# Designing a minibinder for a HAD family hydrolase

The target is a HAD family hydrolase from Pseudomonadota.

Target sequence: MRLALFDLDNTLLAGDSDHSWGEWLCQRGLVDAAEYQARNDAFYADYVAGKLDVRAYQAFTQAILGRTEMAQLETWHRQFMQEVIEPIVLAKGEALLAEHRAAGDRLVIITATNRFVTGPIAERLGVETLIATECEMRDGRYT

Starting binder sequence: NDLADWRAPGLRVREVAELADNGGFRIFRFDAESDDGTIVVFYFYTDDEDEAEAGELDEIARRVLEIAERFFAQ

This is the structural model for those sequences.
């Protein structure tokens, strides 16, 4: 068996999907931009410095998910896909996916970003297997 | 410095290579083979070329092995 694994951010995308999602929310006025922007940037700085508090970051990213209906989240994410993700999909990455797909290789995207942000991206790229950070859900809703 | 001799438990590294610049990002390809004959190719980004050197190949191989084990456990 041949397995082709792909990192997502800065590999298949020209950017960081998680940070971009937070930035998009701010640009659209969907969160308190001043507080959200400061928190998002601080977590990104901690991530770059190798000292990210993973639990605090997960709680931060889950807060907007937990207070928003799934249909609304899906609508927002569709807009995010068009406005932010589509322009940064790397043509080289798509060519590599196509090459391995044509060879019959099993394609996998791996990411430290959560499944809500990255699931539709994997689907857009035609990759069925996604290994992502999981967010807790109850009754079809994030908690 | 022969990458073919390097290994993590159950995974032999065959090659690590830098791909051509694609919009200013440095993308690497890691090739390995498991003891059961599974071929693994991993594409990843790093802004530090030294992460792809021999001393850091252990960490890359551990990441690939952990992913492969988690994947096959599904």
């Amino acid at each position: 068996m041949r397995l082709a694994l792909f990192d997502l951010d800065n590999t298949l995308l020209a950017g960081d999907s998680d940070h971009s999602w937070g930035e998009w929310l701010c640009q659209r006025g969907l969160v308190d931009a001043a507080e959200y922007q400061a928190r998002n940037d601080a977590f990104y700085a901690d991530y770059v410095a190798g000292k990210l508090d993973v639990r605090a970051y997960q709680a931060f990213t889950q807060a907007i998910l937990g207070r928003t209906e799934m249909a609304q989240l899906e609508t927002w994410h569709r807009q995010f896909m068009q406005e932010v993700i589509e322009p940064i999909v790397l043509a080289k990455g798509e060519a590599l996916l196509a090459e391995h797909r044509a060879a019959g290789d099993r394609l996998v995207i791996i990411t430290a970003t959560n499944r809500f942000v990255t699931g539709p991206i994997a689907e857009r790229l035609g990759v069925e297997t996604l290994i992502a950070t999981e967010c807790e859900m109850r009754d079809g809703r994030y908690t | 410095n022969d990458l073919a001799d390097w290994r993590a438990p159950g995974l032999r590294v065959r090659e690590v290579a830098e791909l051509a610049d694609n919009g200013g990002f440095r993308i690497f390809r890691f090739d390995a083979e498991s003891d059961d004959g599974t071929i693994v190719v991993f594409y990843f980004y790093t802004d530090d070329e030294d992460e792809a050197e021999a001393g850091e190949l252990d960490e890359i191989a551990r990441r690939v092995l952990e992913i492969a084990e988690r994947f096959f456990a599904q």

All structures and binding effects described here are predicted by computation, not measured in a laboratory.

## Step 1: isoleucine 39 to valine, tyrosine 45 to alanine

What happens when two side chains on the binder's third strand shrink?

Result: The modelled interface improves over the starting design. Val39 keeps isoleucine's backbone hydrogen bonds to target Met1 and Leu3. Ala45 retains tyrosine's contact with target Asn10 and backbone bond to Thr11, and now also rests against Thr11. Elsewhere, binder Asp2 gains a salt bridge to target Arg106. The larger side chains seem dispensable, though neither change can be credited alone. Both carry forward into the reference, the best design so far.

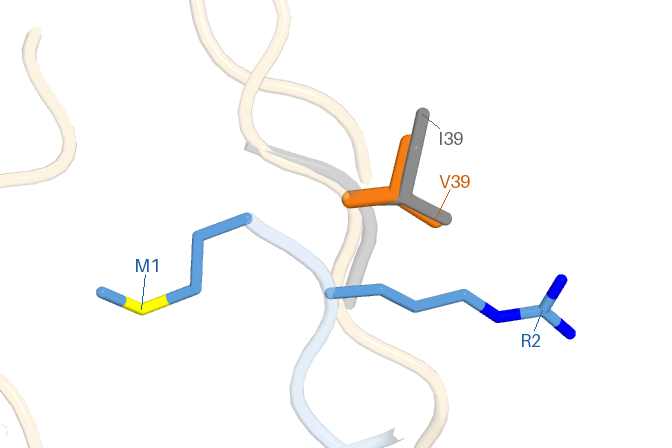
Isoleucine 39 to valine beside target Met1 and Arg2, with the old side chain gray, the new one orange and target residues blue. The close-ups each come from a single predicted structure, whose polar contacts are dashed; the text follows the consensus of the predictions, so the two can differ.

## Step 2: threonine 38 to aspartate, aspartate 47 to serine

What if the third strand gains a negative charge while a loop loses one?

Result: The predicted effect is negative. Thr38 only grazes target Met1, whereas Asp38 hydrogen-bonds to its backbone. Position 47 has no lasting target contact either way. Binder Asp2 and Leu3 lose their hold on target Arg106, which may outweigh the new bond.

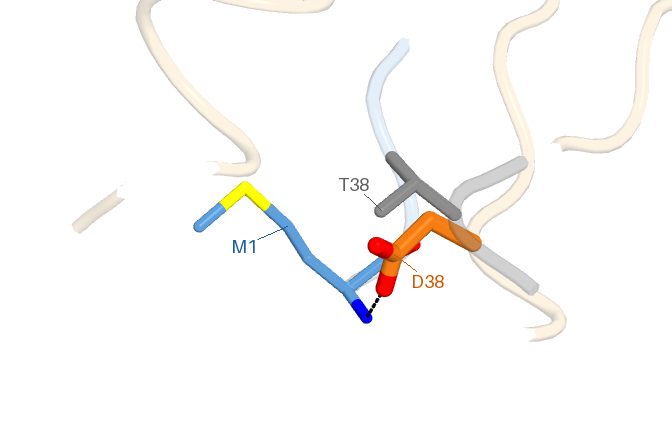
Threonine 38 to aspartate beside target Met1.

## Step 3: aspartate 50 to asparagine, valine 64 to serine

How do a neutral loop residue and a polar helix residue fare together?

Result: The pair is predicted to impair binding. Val64 lies against target Ile110, but Ser64 merely brushes target Leu5. Position 50 stays out of contact. A hydroxyl probably suits this nonpolar patch poorly, although its effect is not isolated.

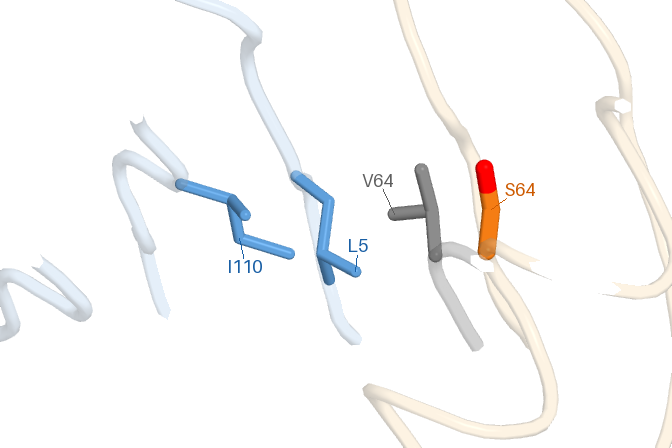
Valine 64 to serine near target Leu5 and Ile110.

## Step 4: tyrosine 43 to threonine

What does a shorter hydroxyl-bearing side chain do on the third strand?

Result: The modelled interface deteriorates. Tyr43 touches target Phe6, Leu96 and His100 and hydrogen-bonds to His100. Threonine keeps the Phe6 contact and the backbone bonds to target Leu5 and Asp7, but appears too short to reach the helix carrying Leu96 and His100.

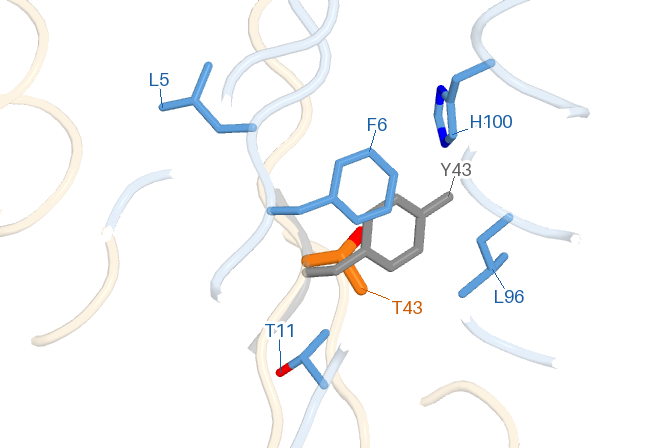
Tyrosine 43 to threonine among target Phe6, Leu96 and His100.

## Step 5: tyrosine 43 to threonine, aspartate 47 to serine

What if a loop serine accompanies that threonine?

Result: The predicted effect is strongly negative. Position 43 again lets go of target Leu96 and His100. The drop is larger than with threonine alone, suggesting a cost from Ser47, although neither residue at 47 steadily touches the target.

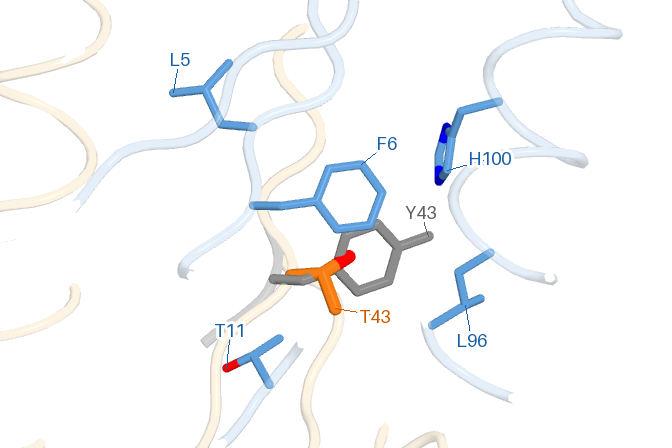
Tyrosine 43 to threonine near target Leu5, Leu96 and His100.

## Step 6: proline 9 to glutamate, phenylalanine 42 to alanine

What follows from charging a loop and removing a ring from the third strand?

Result: This design is expected to be a weaker binder. Ala42 still meets target Leu5, but offers less nonpolar surface than phenylalanine. Position 9 has no stable target contact before or after, and binder Asp2 loses its salt bridge. Either change could contribute.

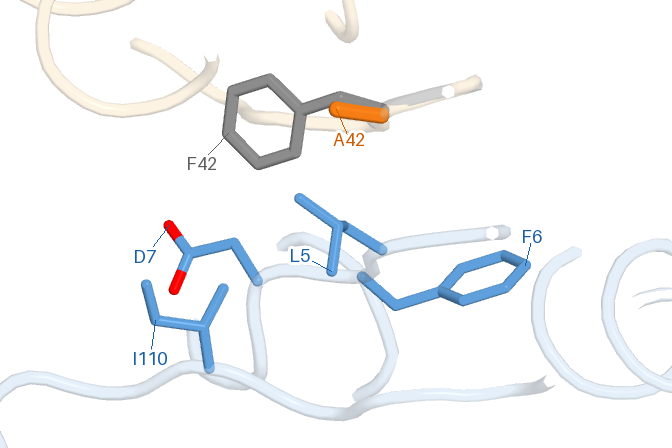
Phenylalanine 42 to alanine near target Leu5, Asp7 and Ile110.

## Step 7: leucine 3 to phenylalanine

How does an aromatic ring fare in the binder's N-terminal loop?

Result: The change is predicted to improve binding. The leucine touches target Met1, Leu3 and Arg106. Phenylalanine gives up Met1, keeps the others and reaches target Val108 and Thr129. Its broad, flat ring probably covers these neighbouring strand residues more fully. Phe3 joins Val39 and Ala45 in the new reference.

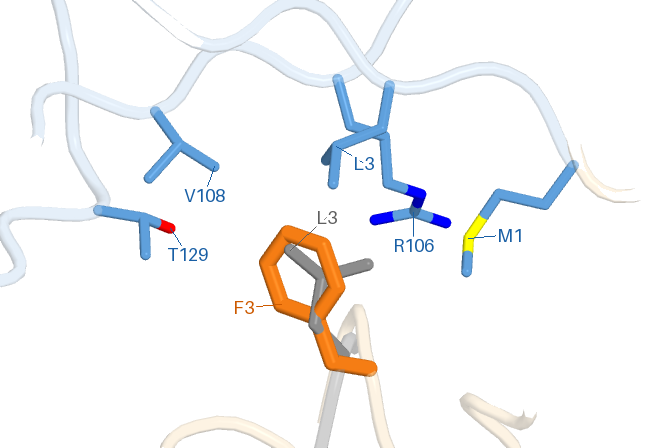
Leucine 3 to phenylalanine among target Met1, Leu3, Arg106, Val108 and Thr129.

## Step 8: glycine 24 to aspartate, phenylalanine 42 to alanine

What happens when a loop glycine becomes acidic and strand position 42 shrinks?

Result: The modelled interface deteriorates sharply. In this reference, Phe42 touches target Leu5 and Asp7, while alanine reaches only Leu5. Binder Val64 and Phe72 also lose contacts, so the ring may help support the helix. Position 24 remains off the interface, but could affect loop shape.

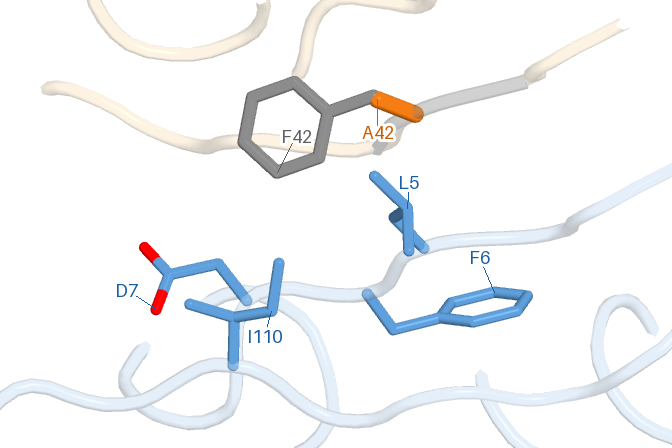
Phenylalanine 42 to alanine beside target Leu5 and Asp7.

## Step 9: isoleucine 60 to lysine

What does a positive charge do at this nonpolar helix position?

Result: A much weaker binder is expected. Neither residue steadily contacts the target, yet binder Asp2 and Phe3 part from target Arg106, and binder Trp6 from target Met1. Lysine may disturb the binder's own packing, since no direct contact explains the outcome.

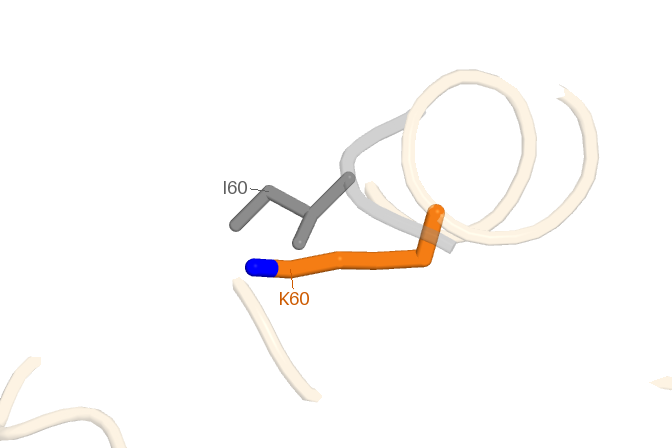
Isoleucine 60 to lysine, with no target residue near enough to show.

## Step 10: phenylalanine 44 to leucine

What if a branched side chain replaces this third-strand ring?

Result: The predicted effect is negative. Phe44 rests against target Asp7, whereas leucine only skims Asp7 and Thr11. Binder Phe42 loses its contact with Asp7 too. Both side chains are hydrophobic, so size and shape probably make the difference.

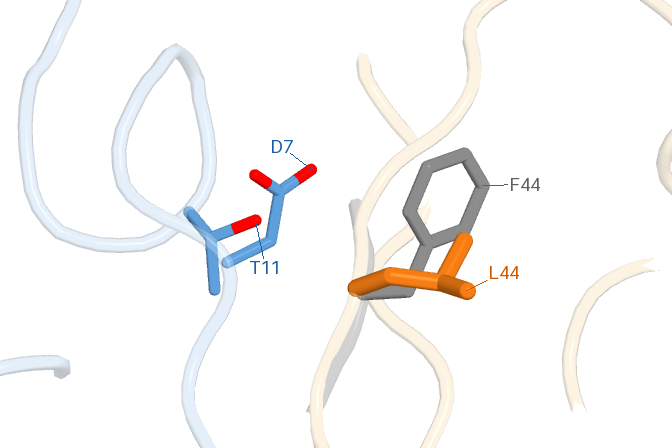
Phenylalanine 44 to leucine beside target Asp7 and Thr11.

## Step 11: tyrosine 43 to threonine, aspartate 47 to serine

How does this strand and loop pair behave with binder Phe3 present?

Result: It is predicted to impair binding greatly. The binder shifts, and position 43 makes its backbone bonds with target Leu3 and Leu5 instead of Leu5 and Asp7. Thr43 touches target His100 without hydrogen-bonding to it. Ser47 gains a backbone bond to target Thr11, apparently poor compensation for the slipped strand pairing.

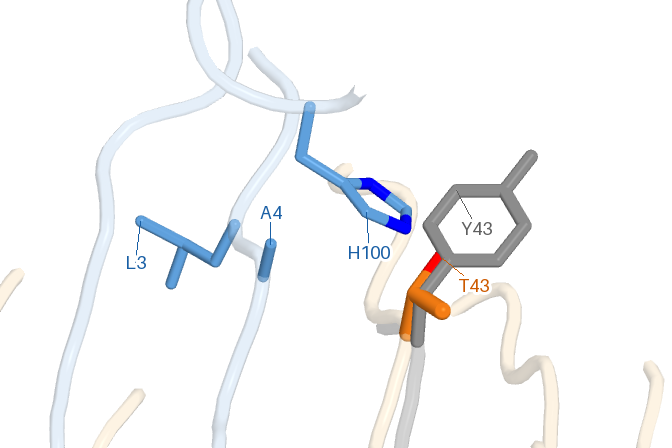
Tyrosine 43 to threonine near target Leu3, Ala4 and His100, with the old binder overlaid on the new pose.

## Step 12: glutamate 18 to lysine, tyrosine 43 to threonine

What if Thr43 comes with a charge reversal on the binder's first strand?

Result: The modelled interface deteriorates markedly. Position 18 makes no persistent target contact with either charge. Thr43 preserves the backbone pairing but loses target Leu96 and His100, a likely contributor given step 4.

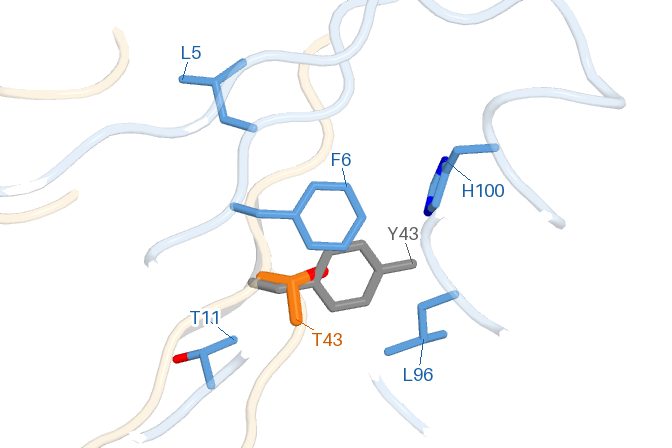
Tyrosine 43 to threonine alongside target Phe6, Leu96 and His100.

## Step 13: phenylalanine 44 to methionine, phenylalanine 72 to leucine

How do nonaromatic replacements fare on the third strand and the helix?

Result: The design is expected to be a weaker binder. Met44 keeps only a glancing contact with target Asp7, and Leu72 loses phenylalanine's contacts with target Val108, Thr129 and Ile131. The binder also shifts position. Both rings may help seat it, but their contributions cannot be separated here.

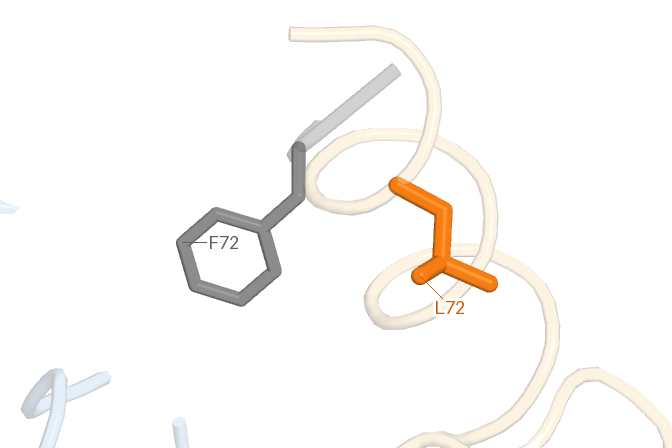
Phenylalanine 72 to leucine, with the old binder overlaid on the new pose and no target residue close enough to show.

## Step 14: valine 41 to isoleucine, aspartate 47 to serine

What happens when a slightly larger third-strand residue accompanies the loop serine?

Result: The predicted effect is strongly negative. Like valine, Ile41 bonds to the backbone of target Leu3 and Leu5 and touches His100, while position 47 stays out of contact. However, the binder moves, and its Asp2 and Phe3 leave target Arg106. The local contacts do not reveal which change is responsible.

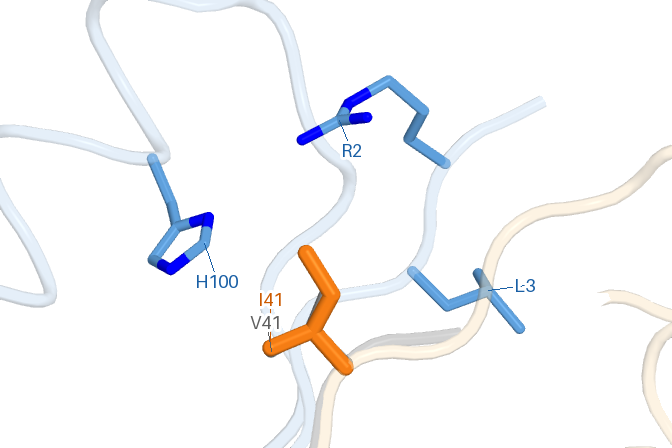
Valine 41 to isoleucine near target Arg2, Leu3 and His100.

## Step 15: aspartate 48 to lysine

What does reversing a charge do in the loop after the third strand?

Result: The change is predicted to impair binding severely. Neither side chain has a stable target partner, so direct contacts offer no explanation. Binder Asp2 loses its salt bridge and Val64 its contact with target Ile110, hinting at an indirect effect.

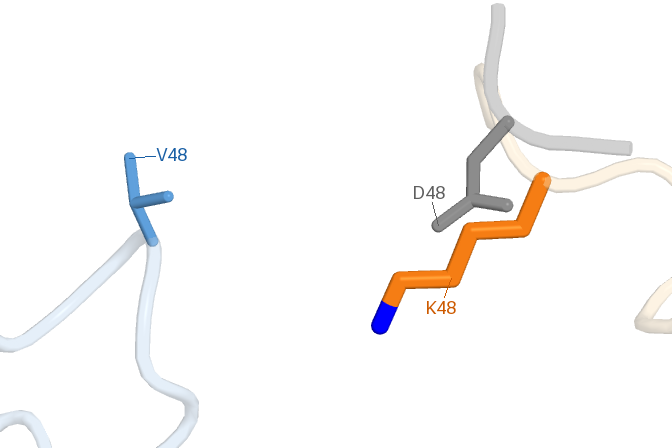
Binder aspartate 48 to lysine, shown with target Val48.

## Step 16: tyrosine 43 to threonine

How does this strand change fare alone in the Phe3 reference?

Result: A much weaker binder is expected. The backbone bonds survive, but the contacts with target Leu96 and His100 vanish, including the His100 hydrogen bond. With no accompanying change, this suggests that strand pairing cannot make up for tyrosine's reach.

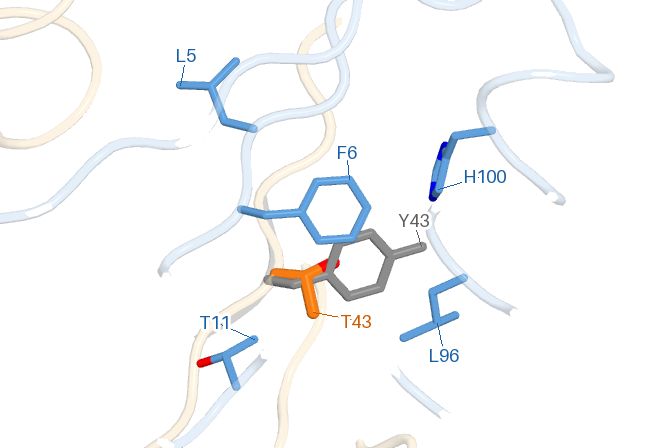
Tyrosine 43 to threonine with target Leu5, Phe6, Leu96 and His100.

## Step 17: phenylalanine 42 to alanine

What does removing this third-strand ring do by itself?

Result: The modelled interface deteriorates greatly. Alanine loses target Asp7 and scarcely reaches Leu5. Binder Val64 also parts from target Ile110, and binder Phe72 from target Thr129. This change alone could therefore account for the large drop in step 8, perhaps by leaving a gap beside the helix.

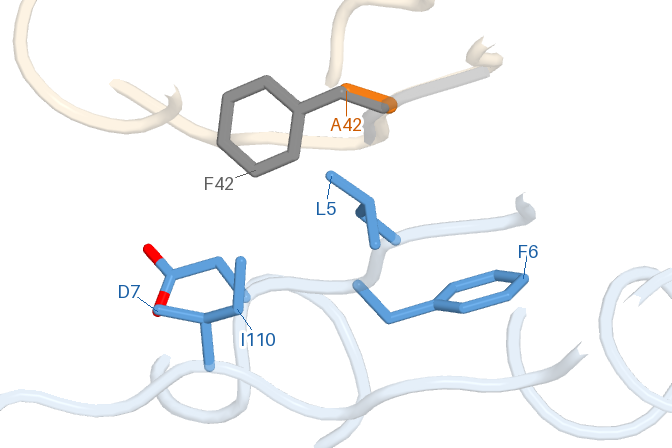
Phenylalanine 42 to alanine among target Leu5, Asp7 and Ile110.

## Step 18: phenylalanine 3 to methionine, phenylalanine 71 to leucine

What if the N-terminal loop and the helix each exchange a ring for another hydrophobic group?

Result: The predicted effect is strongly negative. Met3 keeps target Val108 and Thr129 and adds Ile131, but loses target Leu3 and Arg106. Leu71 touches target Ile131 as phenylalanine does. This fits a preference for a ring at binder position 3, though Leu71 may share the cost.

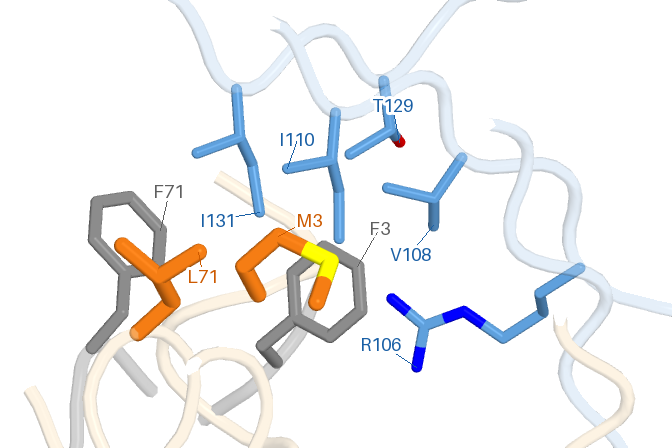
Phenylalanine 3 to methionine and phenylalanine 71 to leucine near target Arg106, Val108, Thr129 and Ile131, with the old binder overlaid on the new pose.

## Step 19: aspartate 2 to leucine, tryptophan 6 to tyrosine

How does the N-terminal loop respond to less charge and a smaller ring?

Result: The pair is predicted to impair binding substantially. Leu2 still touches target Arg106 but cannot form aspartate's salt bridge, and binder Phe3 loses Arg106. Tyr6 preserves tryptophan's contacts with target Met1 and Leu3. The missing charge is a plausible cause, though it is not tested alone.

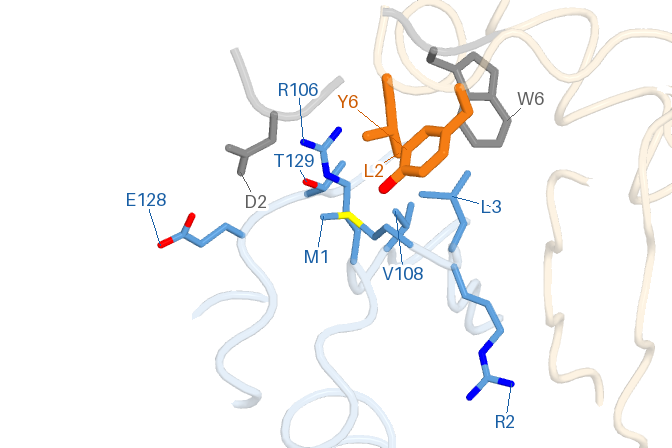
Aspartate 2 to leucine and tryptophan 6 to tyrosine near target Met1, Leu3 and Arg106.

## The final design: leucine 3 to phenylalanine, isoleucine 39 to valine, tyrosine 45 to alanine

The reference from step 7 is the best overall, and is expected to be a much stronger binder than the starting design.

Final binder sequence: NDFADWRAPGLRVREVAELADNGGFRIFRFDAESDDGTVVVFYFATDDEDEAEAGELDEIARRVLEIAERFFAQ

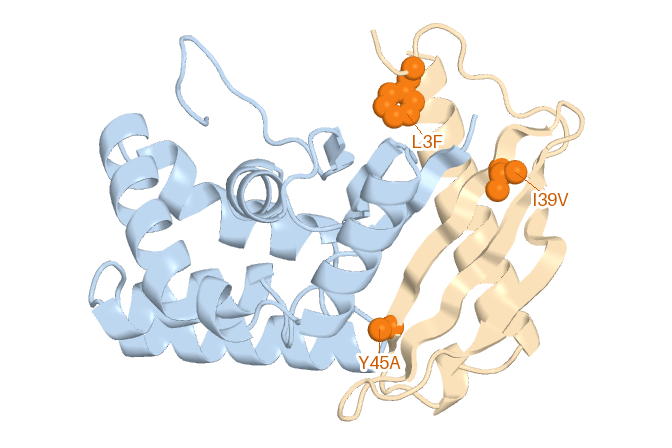
The whole final complex, with the target pale blue, the binder pale orange and side chains that differ from the start as orange spheres.

## What this target wants from a binder

The predictions favor a strand whose backbone pairs with target Met1, Leu3, Leu5 and Asp7 through binder positions 39, 41 and 43. Small side chains suffice at Val39 and Ala45, but the middle favors aromatics: Phe42 against target Leu5 and Asp7, Phe44 against Asp7, and Tyr43 reaching target Leu96 and hydrogen-bonding to His100.

They also favor broad nonpolar cover of the target's sheet. Binder Phe3 spans target Leu3, Arg106, Val108 and Thr129, while an acidic Asp2 pairs with Arg106. On the binder's helix, Val64 and Ile67 meet target Ile110, and Phe71 and Phe72 meet target Ile131. The case for Asp2 and these helix residues is less certain, resting on contacts and paired changes.

The predictions argue against shrinking binder positions 42 to 44, placing lysine at 48 or 60, and probably serine at 47 or 64. Even a residue with no steady target contact can matter to the modelled interface.